# Reshaping a minibinder for an Intestinibacillus 3'-5' exonuclease

A phenylalanine sits at the heart of this site on a 3'-5' exonuclease from Intestinibacillus, with aromatic neighbors and charged side chains around it. Our 91-residue minibinder lays its fifth helix across that ring, while its first two helices reach the flanks. All structures and binding effects here are computational predictions, not measurements.

Target sequence: MNYTAIDFETGNAYYTSACSIGVSVFENNQPVRQYVRLIRPPDEVGAFHWYNIKIHGIRRAQVEQEPTFGELWPLLRPDLEDHILVCHNAMFDTAVLRKCLEFYNIPVPNFQYICTVKVSQKLWPDLENHKLDTVAAFLDIPLNHHEAGSDAHAAGLILQNALQQTGCPSVKALAERLDIRLGEIGPQGHLSCSSAKKKPSPRTSRGSKSTTHFSKRSGSI

Starting binder: MLSEEFFSYEELEEVFDENYPDNLELAELYVELSDIPDKNSKEYKSILKKFESLEAKLAKKSPRFYKLVVENKLTEEQKRFLYMYMLIFLK

This is the structural model for those sequences.
Amino acid sequence: MNYTAIDFETGNAYYTSACSIGVSVFENNQPVRQYVRLIRPPDEVGAFHWYNIKIHGIRRAQVEQEPTFGELWPLLRPDLEDHILVCHNAMFDTAVLRKCLEFYNIPVPNFQYICTVKVSQKLWPDLENHKLDTVAAFLDIPLNHHEAGSDAHAAGLILQNALQQTGCPSVKALAERLDIRLGEIGPQGHLSCSSAKKKPSPRTSRGSKSTTHFSKRSGSI
Amino acid sequence: MLSEEFFSYEELEEVFDENYPDNLELAELYVELSDIPDKNSKEYKSILKKFESLEAKLAKKSPRFYKLVVENKLTEEQKRFLYMYMLIFLK
Repeated sequence: MNYTAIDFETGNAYYTSACSIGVSVFENNQPVRQYVRLIRPPDEVGAFHWYNIKIHGIRRAQVEQEPTFGELWPLLRPDLEDHILVCHNAMFDTAVLRKCLEFYNIPVPNFQYICTVKVSQKLWPDLENHKLDTVAAFLDIPLNHHEAGSDAHAAGLILQNALQQTGCPSVKALAERLDIRLGEIGPQGHLSCSSAKKKPSPRTSRGSKSTTHFSKRSGSI
Repeated sequence: MLSEEFFSYEELEEVFDENYPDNLELAELYVELSDIPDKNSKEYKSILKKFESLEAKLAKKSPRFYKLVVENKLTEEQKRFLYMYMLIFLK
């Protein structure tokens, strides 16, 4: 059971304004290393927004001497490429990851990923909500919320708890048991992590399909 | 960019919390739509239908959401910022 939790902080509403990444690596369902890297976003994204700064405390000036995402990628790649990625609210972090890779002309690796919001909704449906702080508190996970290292590690520990409680032998087995489709990112496109399988209908027998997922191309700053 | 002219900081967070988890789902659908280049594809149209249905549901049940999203007639860039802030806050 090998997986890597990630969490991004962004300077504004542009995906490429990523200014911090937290990484928490799990091997055999145990944390083995974690780290945080500050990121210098491209000049094109402009000023950081006051709301983002209020949330995570990172001002643009604090990252101007840091490496870009493109410069960090060789350091990050070994921990991400061979592991299932884990994010709390994974649509956000996977969109940031993909857009940053595309911005720096880095071929997008093949990733599988799981969203711990979706896992938590299935396993603990009676919680008030499934925001990171609520799930972490329920599981007695320490959290310094909106700090990328703490947020990433908490997402990893949520998945660890889910695997332990269900006795599932893998992340894939957990996803199958919970009726969660693993998300995918790769050169051929982006398949979102979803919490529902289509149920067979008596009136619509099988759509037989080999479906090619369409790649998205978008230049947004 | 969402300016403070539309909402106070506290009002915006209240709108985000008030409509959880529907607004998280709406923001996810928004990002999915932005990732599909062919707006005539079956995939795009299917997701757009879900998005519009959920947006209408939220606008009907939440006067604050209606004010933020419908009454203010946000530009596409303003909508993108709004949904990104929903994703950030609702983590």

Every mutation is in the binder. Each variant is built on, and compared with, the best design so far, called the reference.

## P21L+I36L+L87P

Problem: Tighter or looser binding after P21L+I36L+L87P?

Solution: Looser, by prediction. Binder L21 settles against target Q121, position 36 stays out of contact, and P87 keeps the leucine's contacts with target N89 and F92. The pose shifts, however, giving up some packing on target A13, Y14 and Y51 while gaining contacts elsewhere. Proline may strain helix 5, but its effect is not isolated.

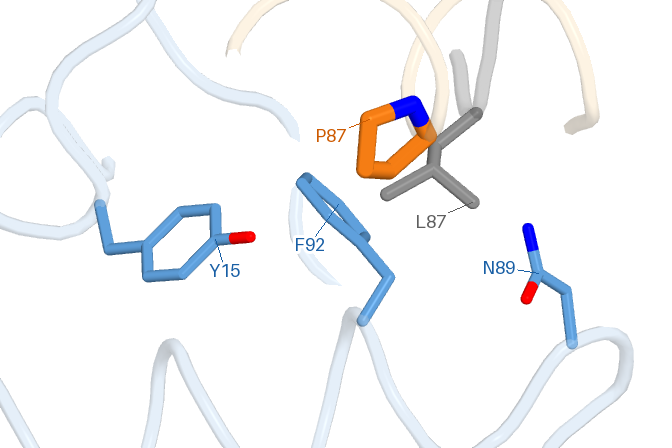
L87P beside target Y15, N89 and F92, with the old side chain gray, the new one orange and target residues blue. These views use one predicted model apiece and draw its polar contacts as dashes; the text counts only contacts that most of the models share.

## D35E

Problem: Does D35E show enhanced affinity over the reference?

Solution: No, predicted affinity is comparable. The longer acid keeps the salt bridge to target R98 and reaches H190, while binder M84 slips off target A13. Either acid seems to serve.

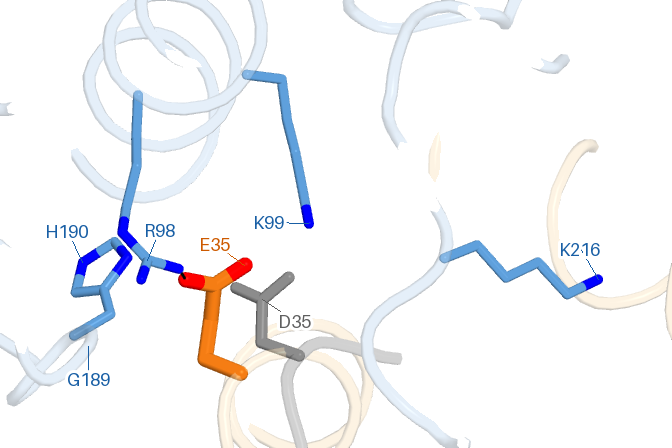
D35E with target R98 and H190.

## L24W+E28I+I36D

Problem: Does L24W+E28I+I36D bind more tightly or more loosely than the reference?

Solution: Far more loosely, the prediction says. In the reference, binder L24 grazes target N89 and V117, E28 pairs with target K118, and I36 makes no lasting contact. The variant has no reliable docked arrangement, so crowding by tryptophan is only a guess.

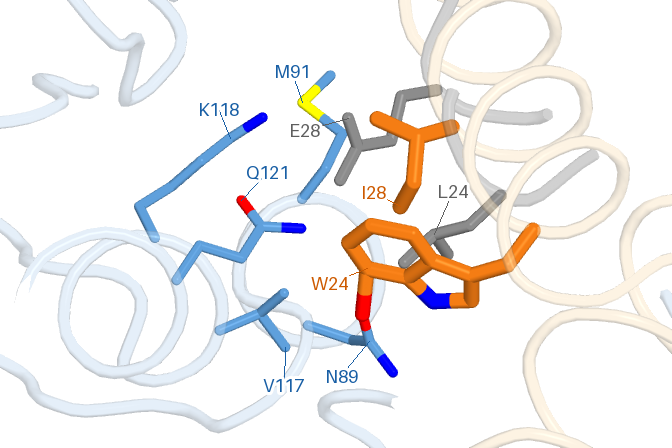
L24W and E28I near target N89, M91, V117 and K118.

## E4D+V70I+E71G

Problem: Tighter or looser after E4D+V70I+E71G?

Solution: Neither, really, as modelled. The shorter D4 mostly withdraws from target W50, and binder positions 70 and 71 remain off the interface. The pose shifts, adding contacts with target N52 and N89.

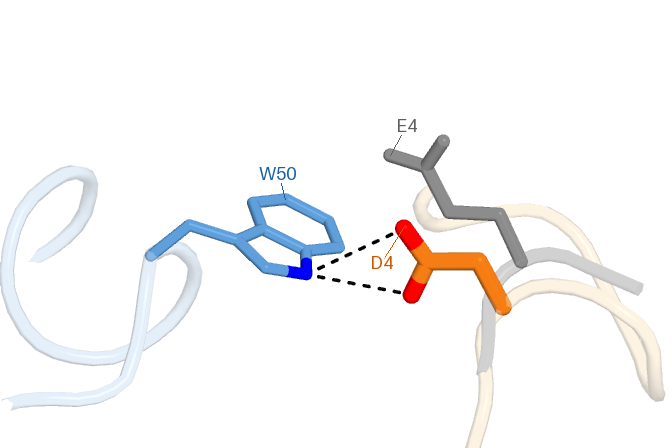
E4D beside target W50.

## E32D+E43D+K91R

Problem: Does E32D+E43D+K91R improve affinity?

Solution: No, computed affinity is diminished. Binder R91 retains lysine's salt bridges to target D7 and D93, and adds one to E9. But D32 keeps only its hydrogen bond to target S192, losing its packing there and on M91. Position 43 makes no contact, and packing on target H49, Y51 and F92 thins. The lost packing may outweigh the new bridge.

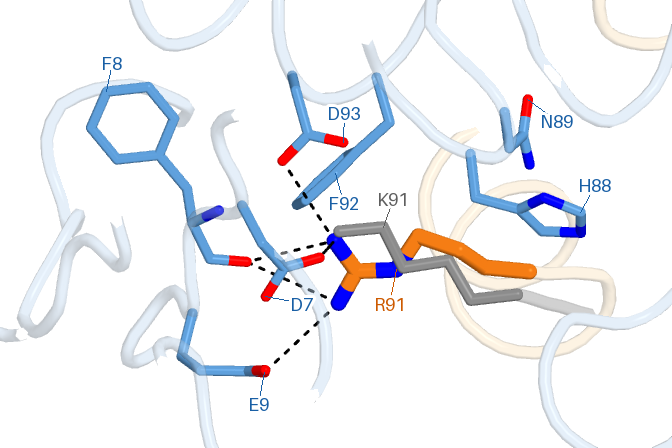
K91R among target D7, E9, F92 and D93.

## E28W

Problem: Does E28W bind more tightly or more loosely?

Solution: Neither; it is predicted to bind about as well. Glutamate's salt bridge to target K118 goes. In a shifted pose, tryptophan covers target M91, V117 and K118 and hydrogen-bonds to N89, apparently an even trade.

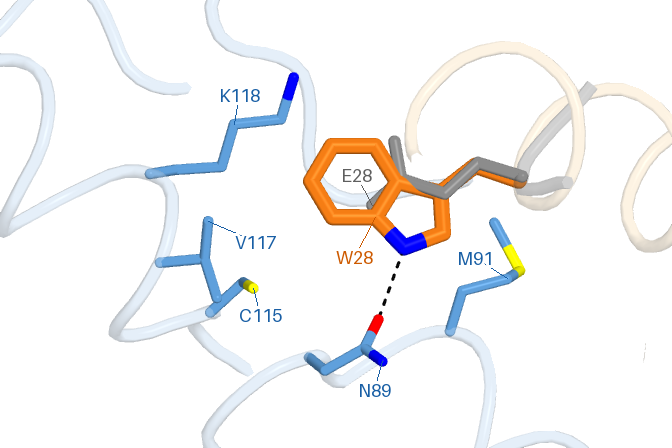
E28W with target N89, M91, V117 and K118.

## P21L

Problem: Tighter or looser after P21L alone?

Solution: Looser, in the model. Both side chains only brush target Q121, and binder E13 loses its packing on target Y51, as in the earlier P21L variant. Local contacts explain little; proline may help set the start of helix 2.

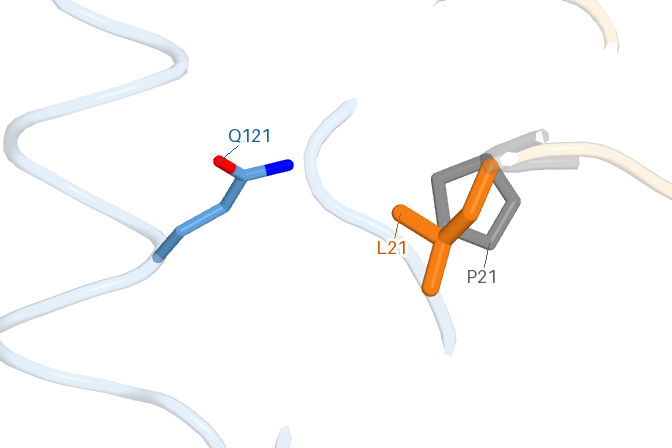
P21L near target Q121.

## D17E+R80L+M84N

Problem: Is affinity enhanced by D17E+R80L+M84N?

Solution: No, it is expected to be comparable. Binder E17 preserves the salt bridge to target K131. L80 gives up arginine's hydrogen bond to the target A13 backbone and its packing on Y14. N84 leaves target A13 but still touches F92 and gains a hydrogen bond to Y15, which may compensate.

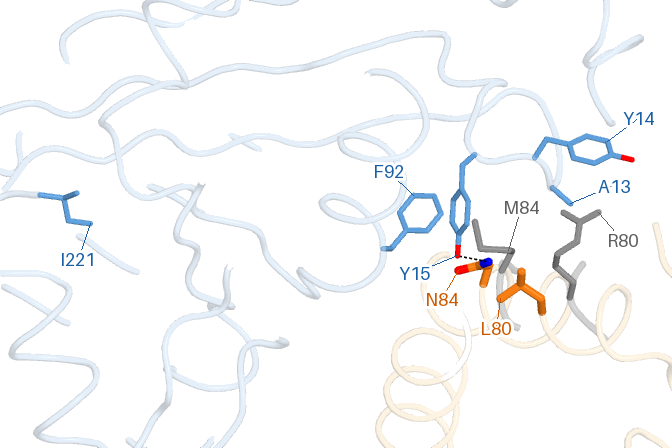
M84N and R80L near target A13, Y14, Y15 and F92.

## D17E+R80W+I88Y

Problem: Does D17E+R80W+I88Y hold the target more tightly or more loosely?

Solution: More loosely, by prediction. Binder E17 again pairs with target K131, while W80 trades target A13 and Y14 for Y15. Y88 keeps isoleucine's packing on target I55 and F92 and adds a hydrogen bond to E9. The pose shifts, perhaps to accommodate the two bulky rings, though neither is tested alone.

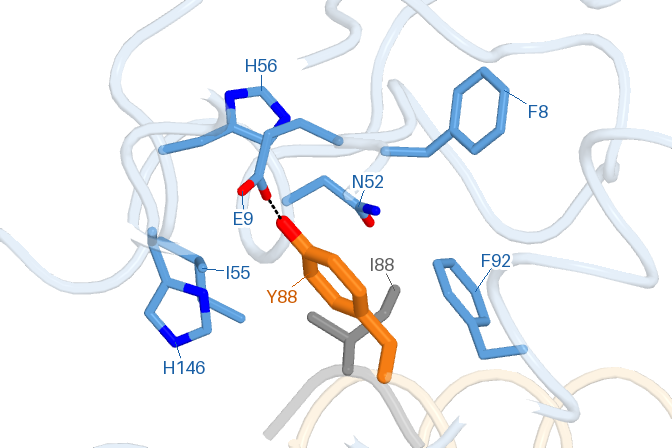
I88Y with target E9, I55 and F92.

## E4I

Problem: Tighter or looser after E4I?

Solution: Neither, as computed. Isoleucine drops glutamate's contact with target W50, with small rearrangements elsewhere. Together with the E4D variant, this suggests the contact is dispensable.

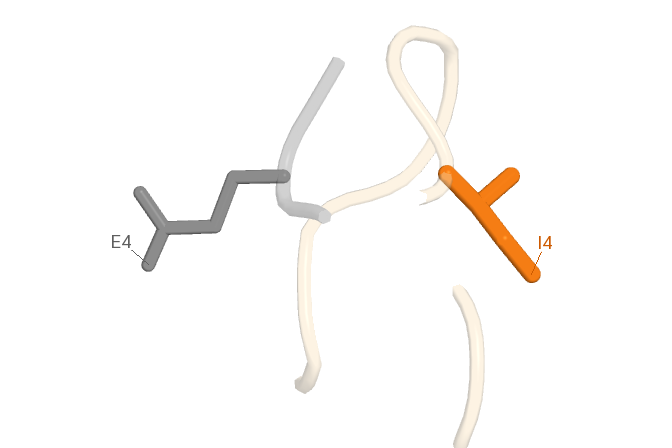
E4I, with the old binder laid onto the new pose and no target residue near enough to draw.

## L2M+Y20R+M84I

Problem: Does L2M+Y20R+M84I show enhanced affinity?

Solution: No, modelled affinity is comparable. Binder position 2 stays out of contact. R20 loses tyrosine's packing on target N129 and its hydrogen bond to the H130 backbone, and puts positive charge beside K131. I84 keeps target A13 and Y15 but misses F92. New packing on target V117, N52 and N89 may offset these losses.

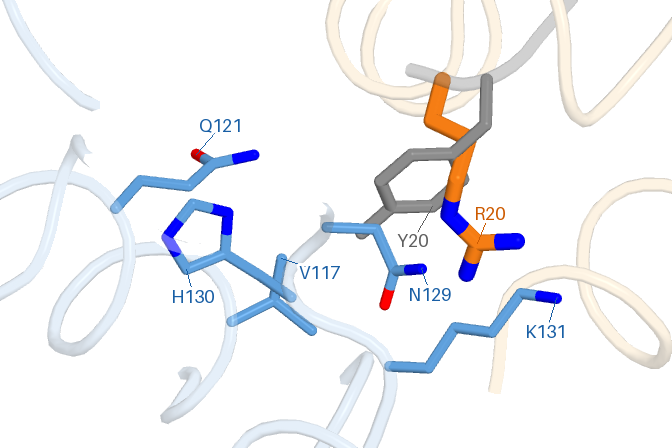
Y20R beside target N129, H130 and K131.

## M84S

Problem: Does M84S bind more tightly or more loosely?

Solution: Neither; the prediction is about level. Methionine touches target A13, Y15 and F92, whereas little serine reaches only A13. Methionine's extra reach apparently contributes little.

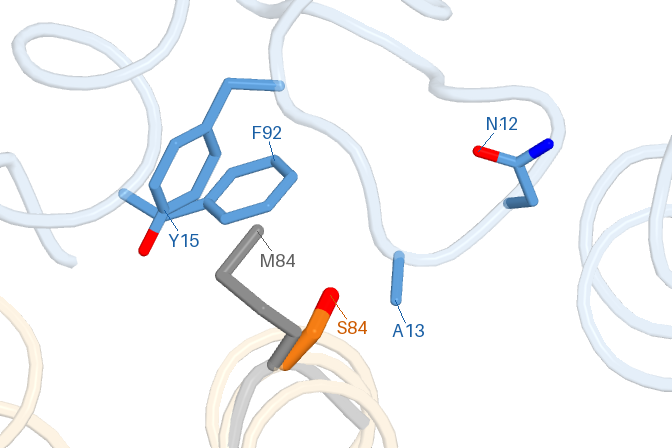
M84S with target A13, Y15 and F92.

## D17N+S34D+F81H

Problem: Tighter or looser after D17N+S34D+F81H?

Solution: Neither, in the model. Neutral N17 forfeits the salt bridge to target K131, H81 keeps target A13 but loses Y14, and binder E13 lets go of target Y51. Meanwhile, D34 hydrogen-bonds to and packs against target Y15, which serine only skims, possibly balancing the losses.

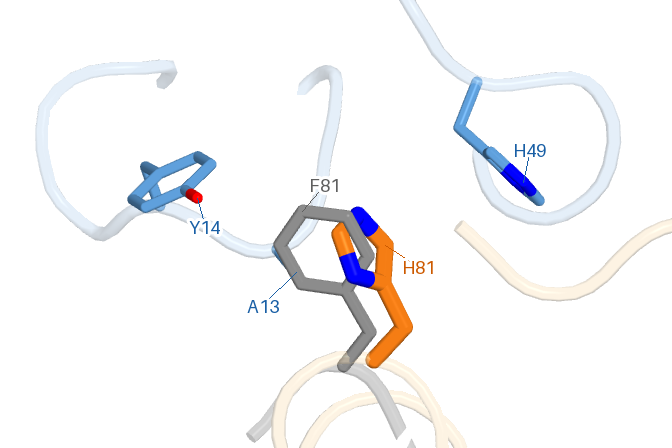
F81H near target A13, Y14 and H49.

## Y9A

Problem: Does Y9A enhance affinity?

Solution: No, predicted affinity is comparable. Alanine still touches target W50, Y51 and K54, suggesting that helix 1 sits close enough to manage without the tyrosine ring.

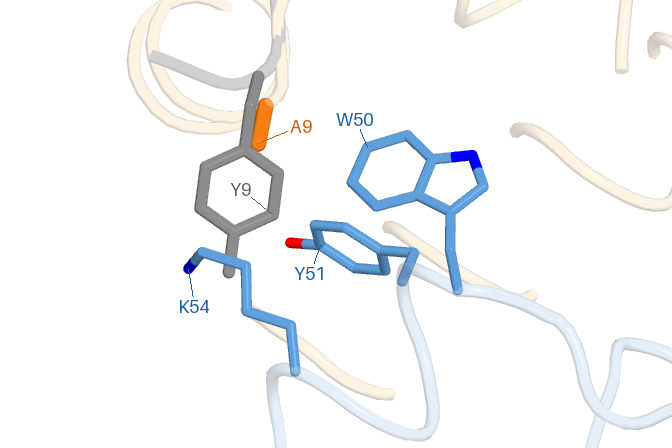
Y9A against target W50, Y51 and K54.

## M84F

Problem: Does M84F bind more tightly or more loosely?

Solution: More tightly than the reference, by prediction. Phenylalanine keeps methionine's contacts with target A13, Y15 and F92 and extends to T10 and N12. A broad, rigid ring probably fills this space in a way that methionine, asparagine, isoleucine and serine cannot. Binder Y85 and K91 also gain packing, but do so in neutral variants too. M84F carries forward as the new reference.

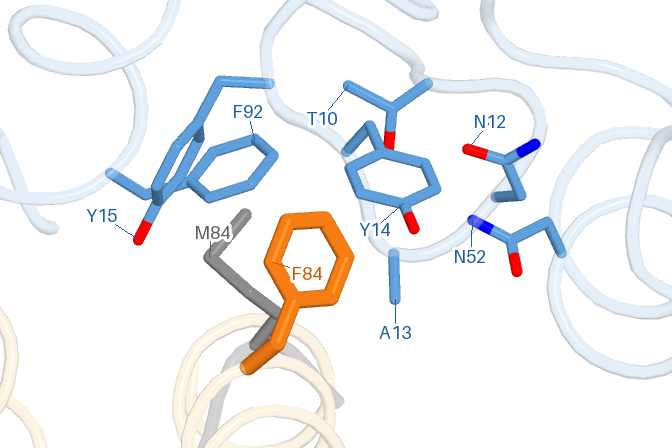
M84F among target T10, N12, A13, Y15 and F92.

## Y9M+E55Q+F89M

Problem: Tighter or looser after adding Y9M+E55Q+F89M?

Solution: Tighter, as computed. Binder M9 keeps tyrosine's contacts with target W50 and Y51 and adds H49. M89 rests on target Y51, which phenylalanine only grazes, and position 55 stays off the interface. Flexible methionines may fit these rings more snugly, but no mutation can be credited alone. All three carry forward.

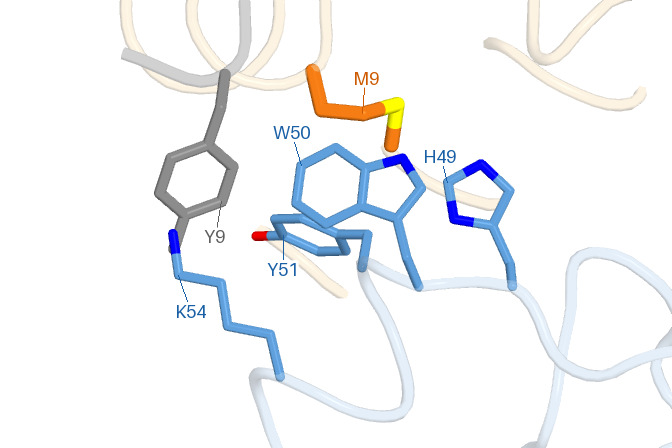
Y9M with target H49, W50 and Y51.

## What this target wants

The best design is Y9M+E55Q+M84F+F89M, predicted to bind far better than the start, with a confidently modelled interface.

Final binder: MLSEEFFSMEELEEVFDENYPDNLELAELYVELSDIPDKNSKEYKSILKKFESLQAKLAKKSPRFYKLVVENKLTEEQKRFLYFYMLIMLK

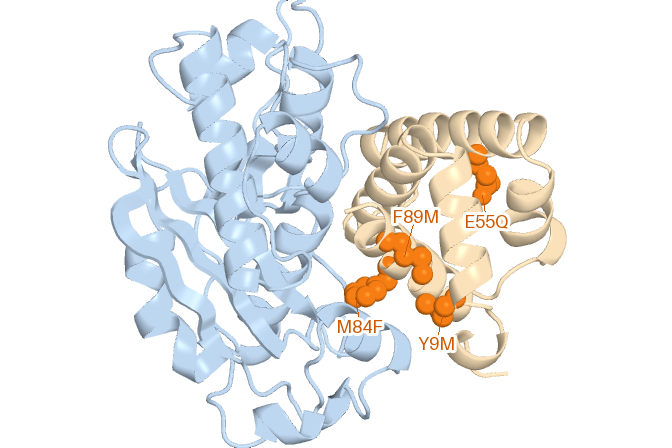
The final complex, with the target pale blue, the binder pale orange and the mutated side chains as orange spheres.

The predictions favor a hydrophobic face on helix 5. The clearest preference is for phenylalanine at binder position 84, spanning target T10, N12 through Y15, and F92, with binder L87 and I88 also against F92. Around target Y51, they favor methionines at 9 and 89, tested only together and with E55Q, alongside binder E13 and Y85.

Complementary charges complete the modelled interface: binder K91 meets target D7 and D93, while binder D17, E28 and D35 meet target K131, K118 and R98. The bridges at 17 and 28 appear tradeable for other contacts, and either acid suits 35.

The predictions argue against replacing binder P21 with leucine. They also disfavor L24W+E28I+I36D most strongly, and the combinations containing L87P, R80W+I88Y or E32D+K91R, although individual blame remains uncertain. Extra polar contacts do not guarantee a gain here; the predicted improvements come with better packing against the target's aromatic patches.